Scientist: A loop glutamine of the target, D-alanyl-D-alanine dipeptidase, touches all three heavy-chain binding loops of this antibody Fv.

The target sequence is MDVKMRAYGLVDISEVDSTIMVDLMYSRSDNFMQADVYEDFATAYLTPDFAAKIERAQQILREERGDRYSIIIYDAARPLSVQQRMWDLVKDTPSKVYVAPVSKRGGGRHNYGVAVDMSLYDKESGQPLDMGSPVDHFGIRAHINNEASLVKQGLITREAMKNRQYLFHLMDRVGLRPIRKEWWHFQERNSIREVREQNRLLDF

The starting binder is VH: QVQLQESGPGLVKPSQTLSLTCSFSGFPFNDVIYALGWIRQPSGKGLEWLAHINVNDIKRYNPSLKSRLTISKDTSKNQVSLKITSVTAADTAVYFCARNDAQDRKFDSWGQGTLVTVSS VL: DIQMTQSTSSLSASVGDRVTITCRASQSVRFYLNWYQQKPGKAVKLLIYWASSLQSGVPSRFSGSGSGTDYTLTISSLQQEDFATYFCQQNGRYPWTFGQGTKLEIK

Co-folded model of the target and the binder:
């Protein structure tokens, strides 16, 4: 898999900045599908331009919060073979709404190496910051722009709201935004059409 | 409303196989995020997670007991079953069926439990 | 395996008291910590998940807090129906493990 990622022009984020933490959630079996769909693969790849944005975000984080905190990456470039394995696990279940099928129009942003699922990690406490939900919680606790209401309902803490606010501000400064239902997913502001025209589909 | 009901033999002799059945209703067991599983509690002791199974037949077992455990499901009967081989007195416990939500990793619905005594 | 310790096995309290029950993990469980209530002859009830999130239908007098290895369940004003045994459970790493329980009794 590494050979093919590099042949498609992607870079290993750990080679760009070795201080960025990587823990691919779909290479473990404790994800929402309860399956390891990457098997023996655990390296985060991104396009060079996207990786540079993540590196810059890590630099800003160090400048503002010191070496105590780090970006932690839970997913990045996702080949179509992996996308298909995910789809096959969910296609006959209500959870199919959380996984795009492989389509003739091309892939989603992860399938081009231009999206990342991530959080912030606190090396002193030995865990990620509280963001109000785990990654891949697909309910209301994961939705953005509603955090004050979620705090009022007792569904997330005020600390989690503040941590998300910082995360979103950090990533905005490098040109990346979360999506409405997923506080952890970051992508550029371009359209999916532009992504498909400007990038190479990871069709392996 | 989610309902889980355990049934079991009540009394099992040492070295035999213990068979438990959980009958469920009030929800469709058709979503990959849910698993049905088994948790036990020996008298006067804490809870011990044993196994769970999801709709895609993905199974997990407590490693300390894995060689003796078999979990299975029969969706046509709305049932999940657990077998424990080669039982001893240490397997005497109340056995609970519970539903796990894999997104939040929570046992959000439990049965009332069934007592199984291993005695010669 | 992650060992979960509830240092107090039994607590006596009166209706109206503020009660705190503690749970310690042998290593960080990264907010993957739940609290359950058990009463004799009744199904176990989930109270708190993700360390601090209130389960639907659970009264607001229950709250959870903590991070890393140290977690607490708080009942702000104890009610008659709250006399039960309370268990913490980690689900940060398999096998999932439970604390031994804290029994809350009428003083």
């Amino acid at each position: 898999m590494d050979v093919k990622m590099r042949a498609y022009g992607l870079v290993d984020i750990s080679e760009v900045d070795s201080t960025i933490m990587v823990d691919l959630m779909y290479s473990r079996s404790d994800n929402f599908m309860q399956a390891d769909v990457y098997e023996d693969f655990a390296t985060a790849y991104l396009t060079p331009d996207f990786a540079a944005k993540i590196e810059r975000a890590q630099q800003i984080l160090r400048e503002e919060r010191g070496d105590r905190y780090s970006i932690i990456i839970y997913d990045a470039a996702r080949p179509l073979s992996v996308q298909q394995r995910m789809w096959d696990l969910v296609k006959d279940t209500p959870s199919k709404v959380y996984v795009a099928p492989v389509s003739k129009r091309g892939g989603g942003r992860h399938n081009y190496g231009v999206a990342v699922d991530m959080s912030l990690y606190d090396k002193e406490s030995g865990q990620p910051l509280d963001m109000g939900s785990p990654v891949d919680h697909f309910g209301i606790r994961a939705h953005i722009n509603n955090e004050a209401s979620l705090v009022k309902q007792g569904l997330i803490t005020r600390e989690a709201m503040k941590n998300r606010q910082y995360l979103f501000h950090l990533m905005d400064r490098v040109g990346l935004r979360p999506i409405r239902k997923e506080w952890w997913h970051f992508q550029e502001r371009n359209s999916i059409r532009e992504v498909r025209e400007q990038n190479r589909l990871l069709d392996f | 409303q989610v309902q889980l009901q355990e049934s079991g033999p009540g009394l099992v002799k040492p070295s035999q196989t213990l068979s438990l059945t959980c009958s469920f209703s009030g929800f469709p067991f058709n979503d990959v995020i849910y698993a049905l599983g088994w948790i036990r509690q020996p008298s006067g002791k804490g809870l011990e997670w044993l196994a769970h199974i999801n709709v895609n037949d993905i199974k997990r077992y407590n490693p300390s007991l894995k060689s003796r455990l078999t979990i299975s499901k029969d969706t046509s009967k709305n049932q999940v079953s657990l077998k424990i081989t080669s039982v001893t007195a240490a397997d005497t416990a109340v056995y609970f069926c519970a539903r796990n939500d894999a997104q939040d990793r929570k046992f959000d619905s439990w049965g009332q439990g069934t007592l199984v005594t291993v005695s010669s | 395996d992650i060992q979960m310790t509830q240092s107090t096995s039994s607590l006596s309290a009166s209706v109206g008291d503020r009660v705190t029950i503690t749970c310690r993990a042998s290593q960080s469980v990264r907010f993957y910590l739940n609290w359950y209530q058990q009463k004799p002859g009744k199904a176990v009830k989930l109270l708190i998940y993700w360390a601090s999130s209130l389960q639907s239908g659970v009264p607001s007098r229950f709250s959870g807090s903590g991070s890393g290895t140290d977690y607490t369940l708080t009942i702000s004003s104890l009610q008659q129906e709250d006399f039960a045994t309370y268990f913490c459970q980690q689900n940060g790493r398999y096998p999932w493990t439970f604390g031994q329980g804290t029994k809350l009794e009428i003083k």

How should I read the variants?

Colleague: Structures and effects alike come from computation, not experiment. HC and LC mark the binder's heavy and light chains, and residues with neither label are the target's. Numbering is sequential along each chain. Each variant is compared with the reference, the best design so far.

Scientist: LC Gly92 has no steady target contact. Is tyrosine in its place a good or bad idea?

Colleague: A good idea: predicted affinity rises, and this becomes the reference. The tyrosine only grazes Asp30, so contacts hardly explain the gain. Replacing a flexible glycine may steady the loop.

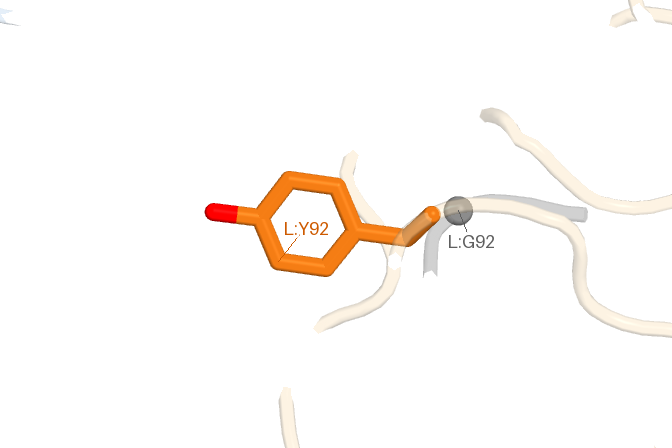
Tyrosine (orange) in place of LC Gly92 (gray), with no target residue (blue in other close-ups) near enough to draw. These views use one predicted model apiece and draw its polar contacts as dashes; the description keeps to bonds found in a majority of the models.

Scientist: HC Arg60 hydrogen-bonds to Ser29 and the backbones of Ser29 and Gln34. What would you anticipate from histidine there?

Colleague: A predicted improvement, which is carried forward. Histidine keeps a hydrogen bond to Ser29 and rests against Ser29 and Gln34, while HC Asn56 gains packing with Leu89. A compact polar ring probably fits this loop better than long, flexible arginine.

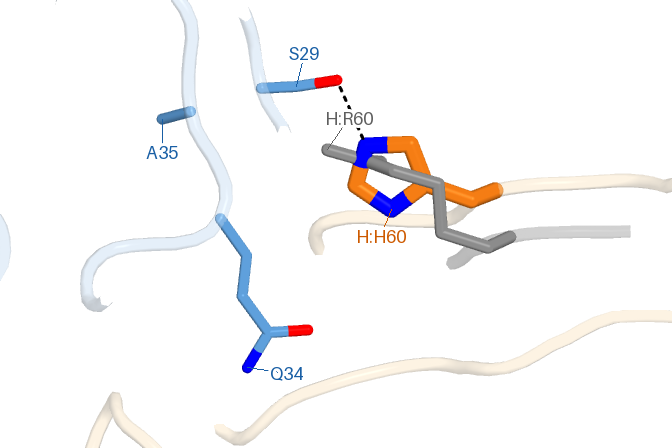
Histidine in place of HC Arg60, with target Ser29, Gln34 and Ala35.

Scientist: Suppose arginine stands in place of LC Ser28, which hydrogen-bonds to the Gly126 backbone. What happens?

Colleague: Binding is expected to weaken, so serine stays. Arginine bonds to the Ser125 backbone instead and lies against Ser125 and Gly126, while HC Asn56 loses its Leu89 packing. The new contacts may not repay the cost of immobilising a long side chain.

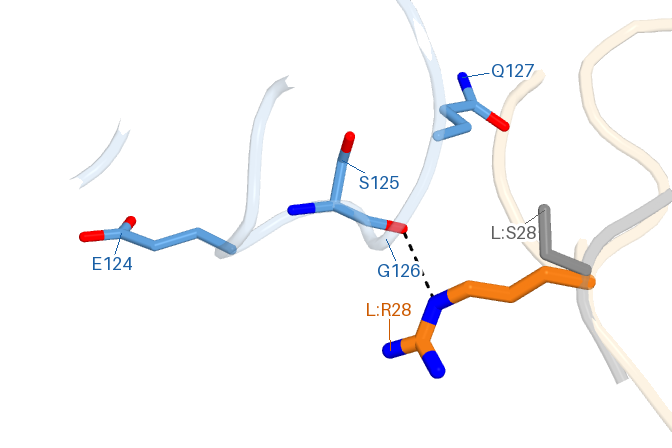
Arginine in place of LC Ser28, with target Glu124 through Gln127.

Scientist: HC Asn54 only brushes Met33 and Gln34. Does methionine in its place favour or disfavour complex formation?

Colleague: The prediction disfavours it, and the reference stands. Methionine packs against Gln34, and LC Tyr94 meets Ser29, but HC Asn56 loses its hold on Leu89 and HC His60 its bond to Ser29. The extra bulk seems to displace its neighbours.

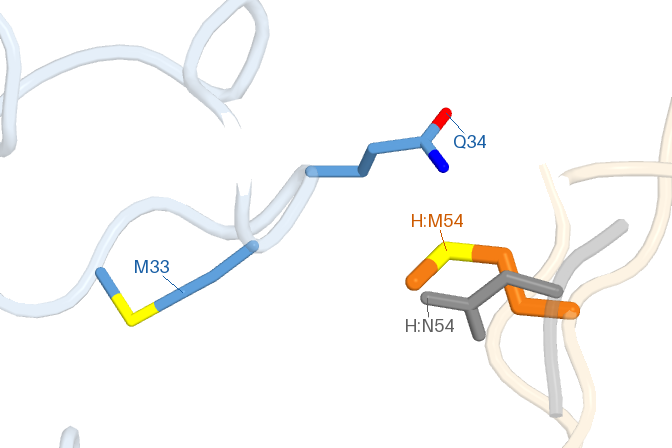
Methionine in place of HC Asn54, with target Met33 and Gln34.

Scientist: LC Phe31 lies against Gln127 and Asp130. True or false: with methionine there, the binder binds less well.

Colleague: False; it is predicted to bind about as well, and the reference is unchanged. Methionine covers the same two residues, so an aromatic ring appears unnecessary.

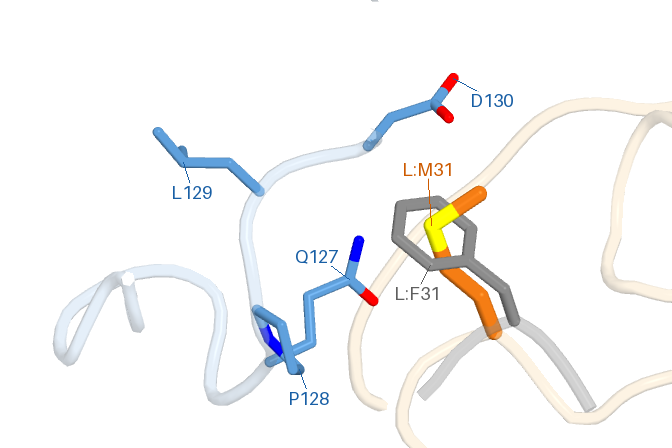
Methionine in place of LC Phe31, with target Gln127 through Asp130.

Scientist: Threonine in place of HC Ala102, which nestles against Phe32 and Gln34: good idea or bad?

Colleague: Neither, really. Modelled binding holds steady, and alanine stays. Threonine keeps the Gln34 contact and hydrogen-bonds to the Phe32 backbone. HC His60 trades Ser29 for a bond to the Gln34 backbone, and HC Val32 leaves Met33, so gains and losses may cancel.

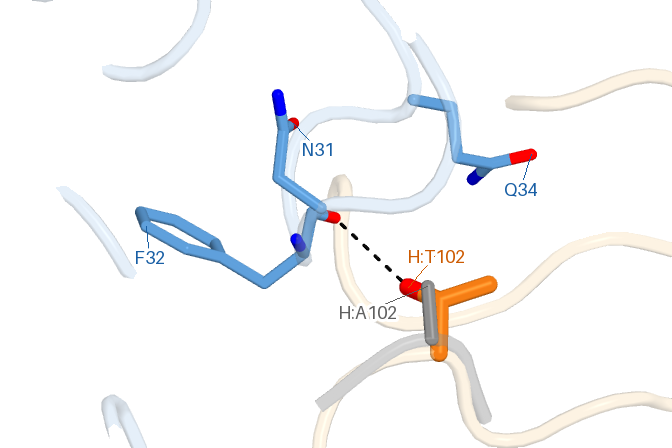
Threonine in place of HC Ala102, with target Asn31, Phe32 and Gln34.

Scientist: Take isoleucine in place of HC Val32 with asparagine in place of LC Tyr92. The valine touches Met33 and bonds through its backbone to Gln34; the tyrosine skims Asp23 and Asp30. What would you anticipate?

Colleague: A decline in predicted binding, so neither is kept. Isoleucine retains valine's contacts and adds Leu89 and Val90, asparagine just reaches Asp30, and HC Asn56 loses its Leu89 packing. Crowding near Leu89 or lost bulk at LC position 92 could be responsible; the pair cannot tell us which.

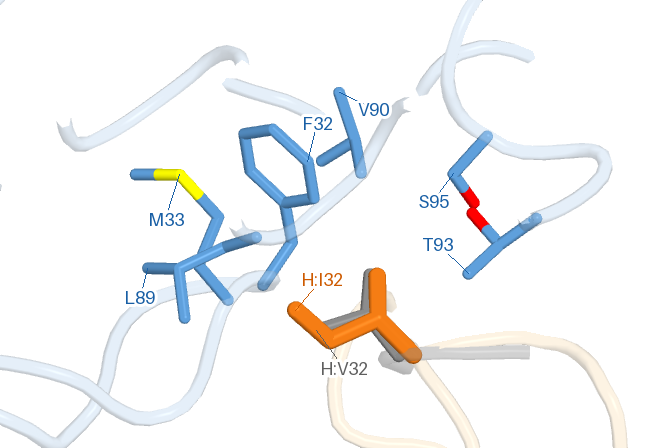
Isoleucine in place of HC Val32, with target residues including Met33, Leu89 and Val90.

Scientist: Suppose we have tyrosine in place of HC Asn100, which lacks steady contacts, and serine in place of LC Phe31, which covers Gln127 and Asp130. What happens?

Colleague: Binding is expected to improve, and both edits join the reference. Tyrosine only grazes Gln34. Serine hydrogen-bonds to Gln127 through side chain and backbone, and framework residues LC Ser67 and LC Tyr71 also engage Gln127, though HC Gln103 loses its bond to Phe138. A small polar residue may let that glutamine settle closer, but neither edit can be credited alone.

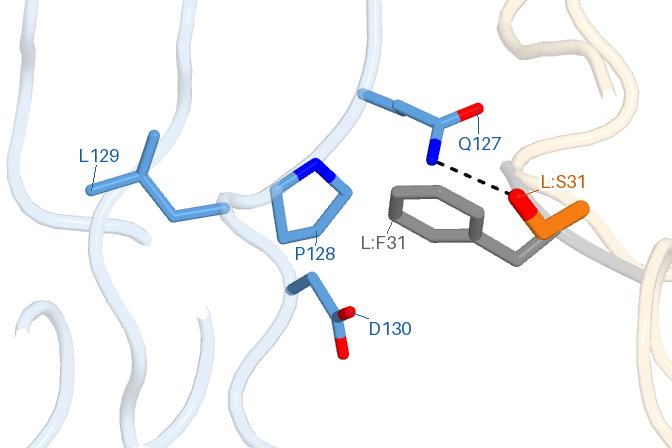
Serine in place of LC Phe31, with target Gln127 through Asp130.

Scientist: Is complex formation favoured or disfavoured by leucine in place of LC Tyr92, which skims Asp23 and Asp30?

Colleague: Neither, by the prediction, so tyrosine remains. Leucine makes only faint contact with Asp30. Perhaps this position benefits from a sizeable side chain, aromatic or not.

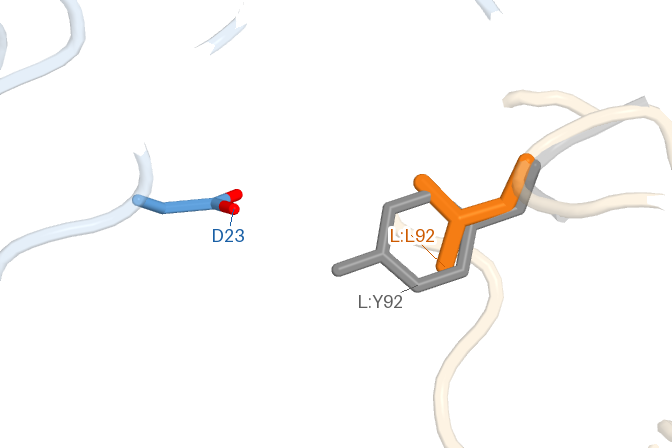
Leucine in place of LC Tyr92, with target Asp23.

Scientist: LC Arg30 forms a salt bridge with Asp23 and leans on Gln127 and Pro128; LC Ser31 bonds to Gln127. True or false: histidine in place of each weakens binding.

Colleague: False; computed binding is about the same, and the reference holds. LC His30 keeps the packing without the salt bridge, while LC His31 bonds to Gln127 and the Pro128 backbone. HC Gln103 regains its bond to Phe138. These additions may offset the lost charge pair.

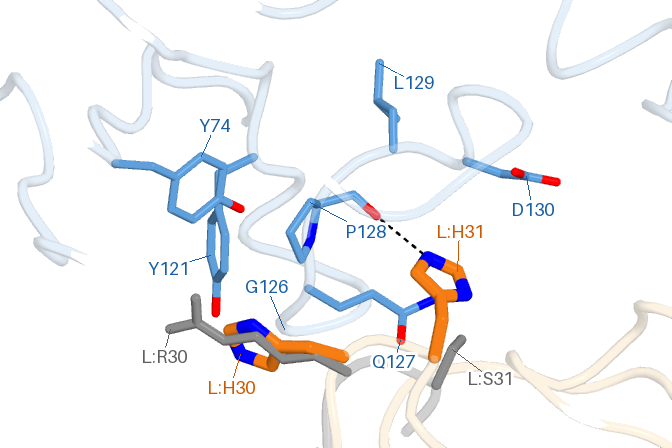
Histidines in place of LC Arg30 and LC Ser31, with target residues including Gln127 and Pro128.

Scientist: LC Trp50 spreads over Gly132, Ser133 and Pro134. Is glutamine there a good or bad idea?

Colleague: Neither. Predicted binding stays level, and tryptophan is retained. Glutamine touches only Pro134, and the bonds from LC Ser53 to Arg141 and LC Tyr71 to Gln127 disappear. The contacts don't explain why this costs so little.

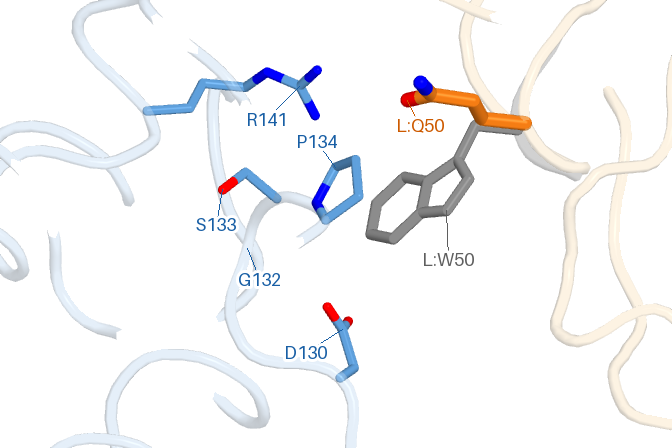
Glutamine in place of LC Trp50, with target residues including Gly132, Ser133 and Pro134.

Scientist: What would you anticipate from leucine in place of HC Tyr34, whose backbone bonds to the target's Gln34?

Colleague: Essentially no change in modelled binding, and none in the reference. Leucine makes the same bond, presumably because a backbone interaction doesn't need the ring.

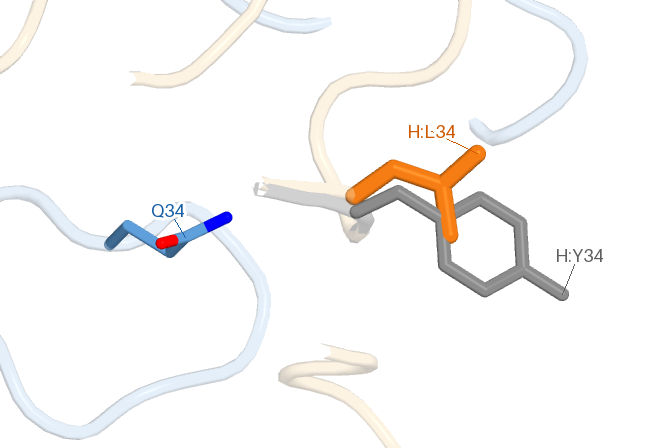
Leucine in place of HC Tyr34, with target Gln34.

Scientist: HC Asn56 sits against Leu89 and bonds to its backbone. Suppose leucine takes the asparagine's place. What happens?

Colleague: Little change is predicted, so asparagine stays. Leucine keeps the packing, but its side chain cannot hydrogen-bond. Gln34 loses its bond with HC Tyr34 and gains contact with HC Ile58. Nonpolar packing may compensate for the missing bonds.

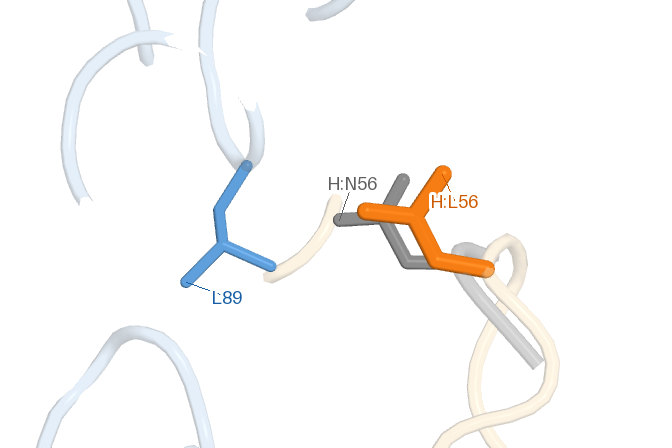
Leucine in place of HC Asn56, with target Leu89.

Scientist: Consider phenylalanine in place of HC His60 with asparagine in place of LC Arg93. The histidine packs and bonds with Ser29 and Gln34; the arginine forms salt bridges with Asp23 and Asp30 and lies against like-charged Arg28. Is complex formation favoured or disfavoured?

Colleague: Disfavoured in the prediction, so both are dropped. Phenylalanine keeps the packing without the hydrogen bonds, and asparagine has no steady contact. Losing those polar interactions is the likely cause, though each edit's share is unknown.

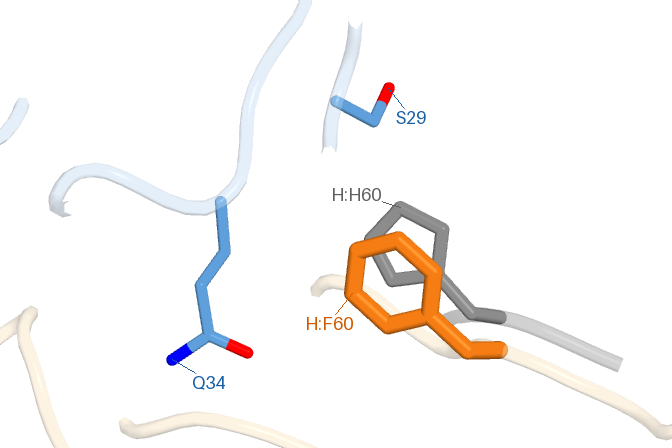
Phenylalanine in place of HC His60, with target Ser29 and Gln34.

Scientist: LC Ser53 hydrogen-bonds to Arg141. True or false: with arginine in place of that serine, binding falls below the reference.

Colleague: False; expected binding is much the same, and serine stays. The new arginine packs against Arg141 and bonds to the Leu155 backbone, which may balance the repulsion between positive charges.

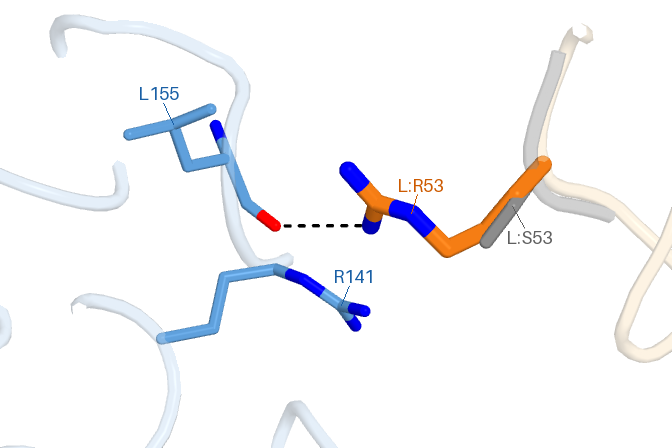
Arginine in place of LC Ser53, with target Arg141 and Leu155.

Scientist: Which design ranks highest overall?

Colleague: The one with HC His60, HC Tyr100, LC Ser31 and LC Tyr92. It is predicted to bind far better than the start, with a confidently modelled interface.

Its sequence is VH: QVQLQESGPGLVKPSQTLSLTCSFSGFPFNDVIYALGWIRQPSGKGLEWLAHINVNDIKHYNPSLKSRLTISKDTSKNQVSLKITSVTAADTAVYFCARYDAQDRKFDSWGQGTLVTVSS VL: DIQMTQSTSSLSASVGDRVTITCRASQSVRSYLNWYQQKPGKAVKLLIYWASSLQSGVPSRFSGSGSGTDYTLTISSLQQEDFATYFCQQNYRYPWTFGQGTKLEIK

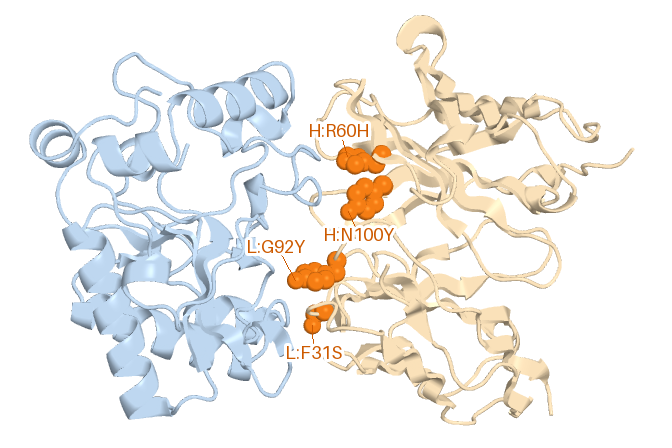
The whole final complex, with the target pale blue, the binder pale orange and side chains that differ from the start as orange spheres.

Scientist: So what does this target want from a binder?

Colleague: The predictions favour a close, largely polar fit to two loops. Along Ser29 to Gln34, that means backbone bonds from HC residues 32 to 34, a small side chain at HC 102 and a compact hydrogen-bonding ring at HC 60. Positive charges at HC Arg105 and LC Arg93 meet Asp30, and the latter also reaches Asp23.

Around Gly126 and Gln127, they favour serine at LC 28 and, at least alongside HC Tyr100, a hydrogen-bonding residue at LC 31, supported by the framework. LC 92 does better with tyrosine or leucine than glycine, despite little contact. HC 34, HC 56, LC 50 and LC 53 each tolerate a quite different side chain.

They argue against arginine at LC 28, methionine at HC 54, HC Ile32 paired with LC Asn92, and removing the polar contacts of HC 60 and LC 93 together. Extra contact from a larger side chain may count for little when it disturbs the neighbours.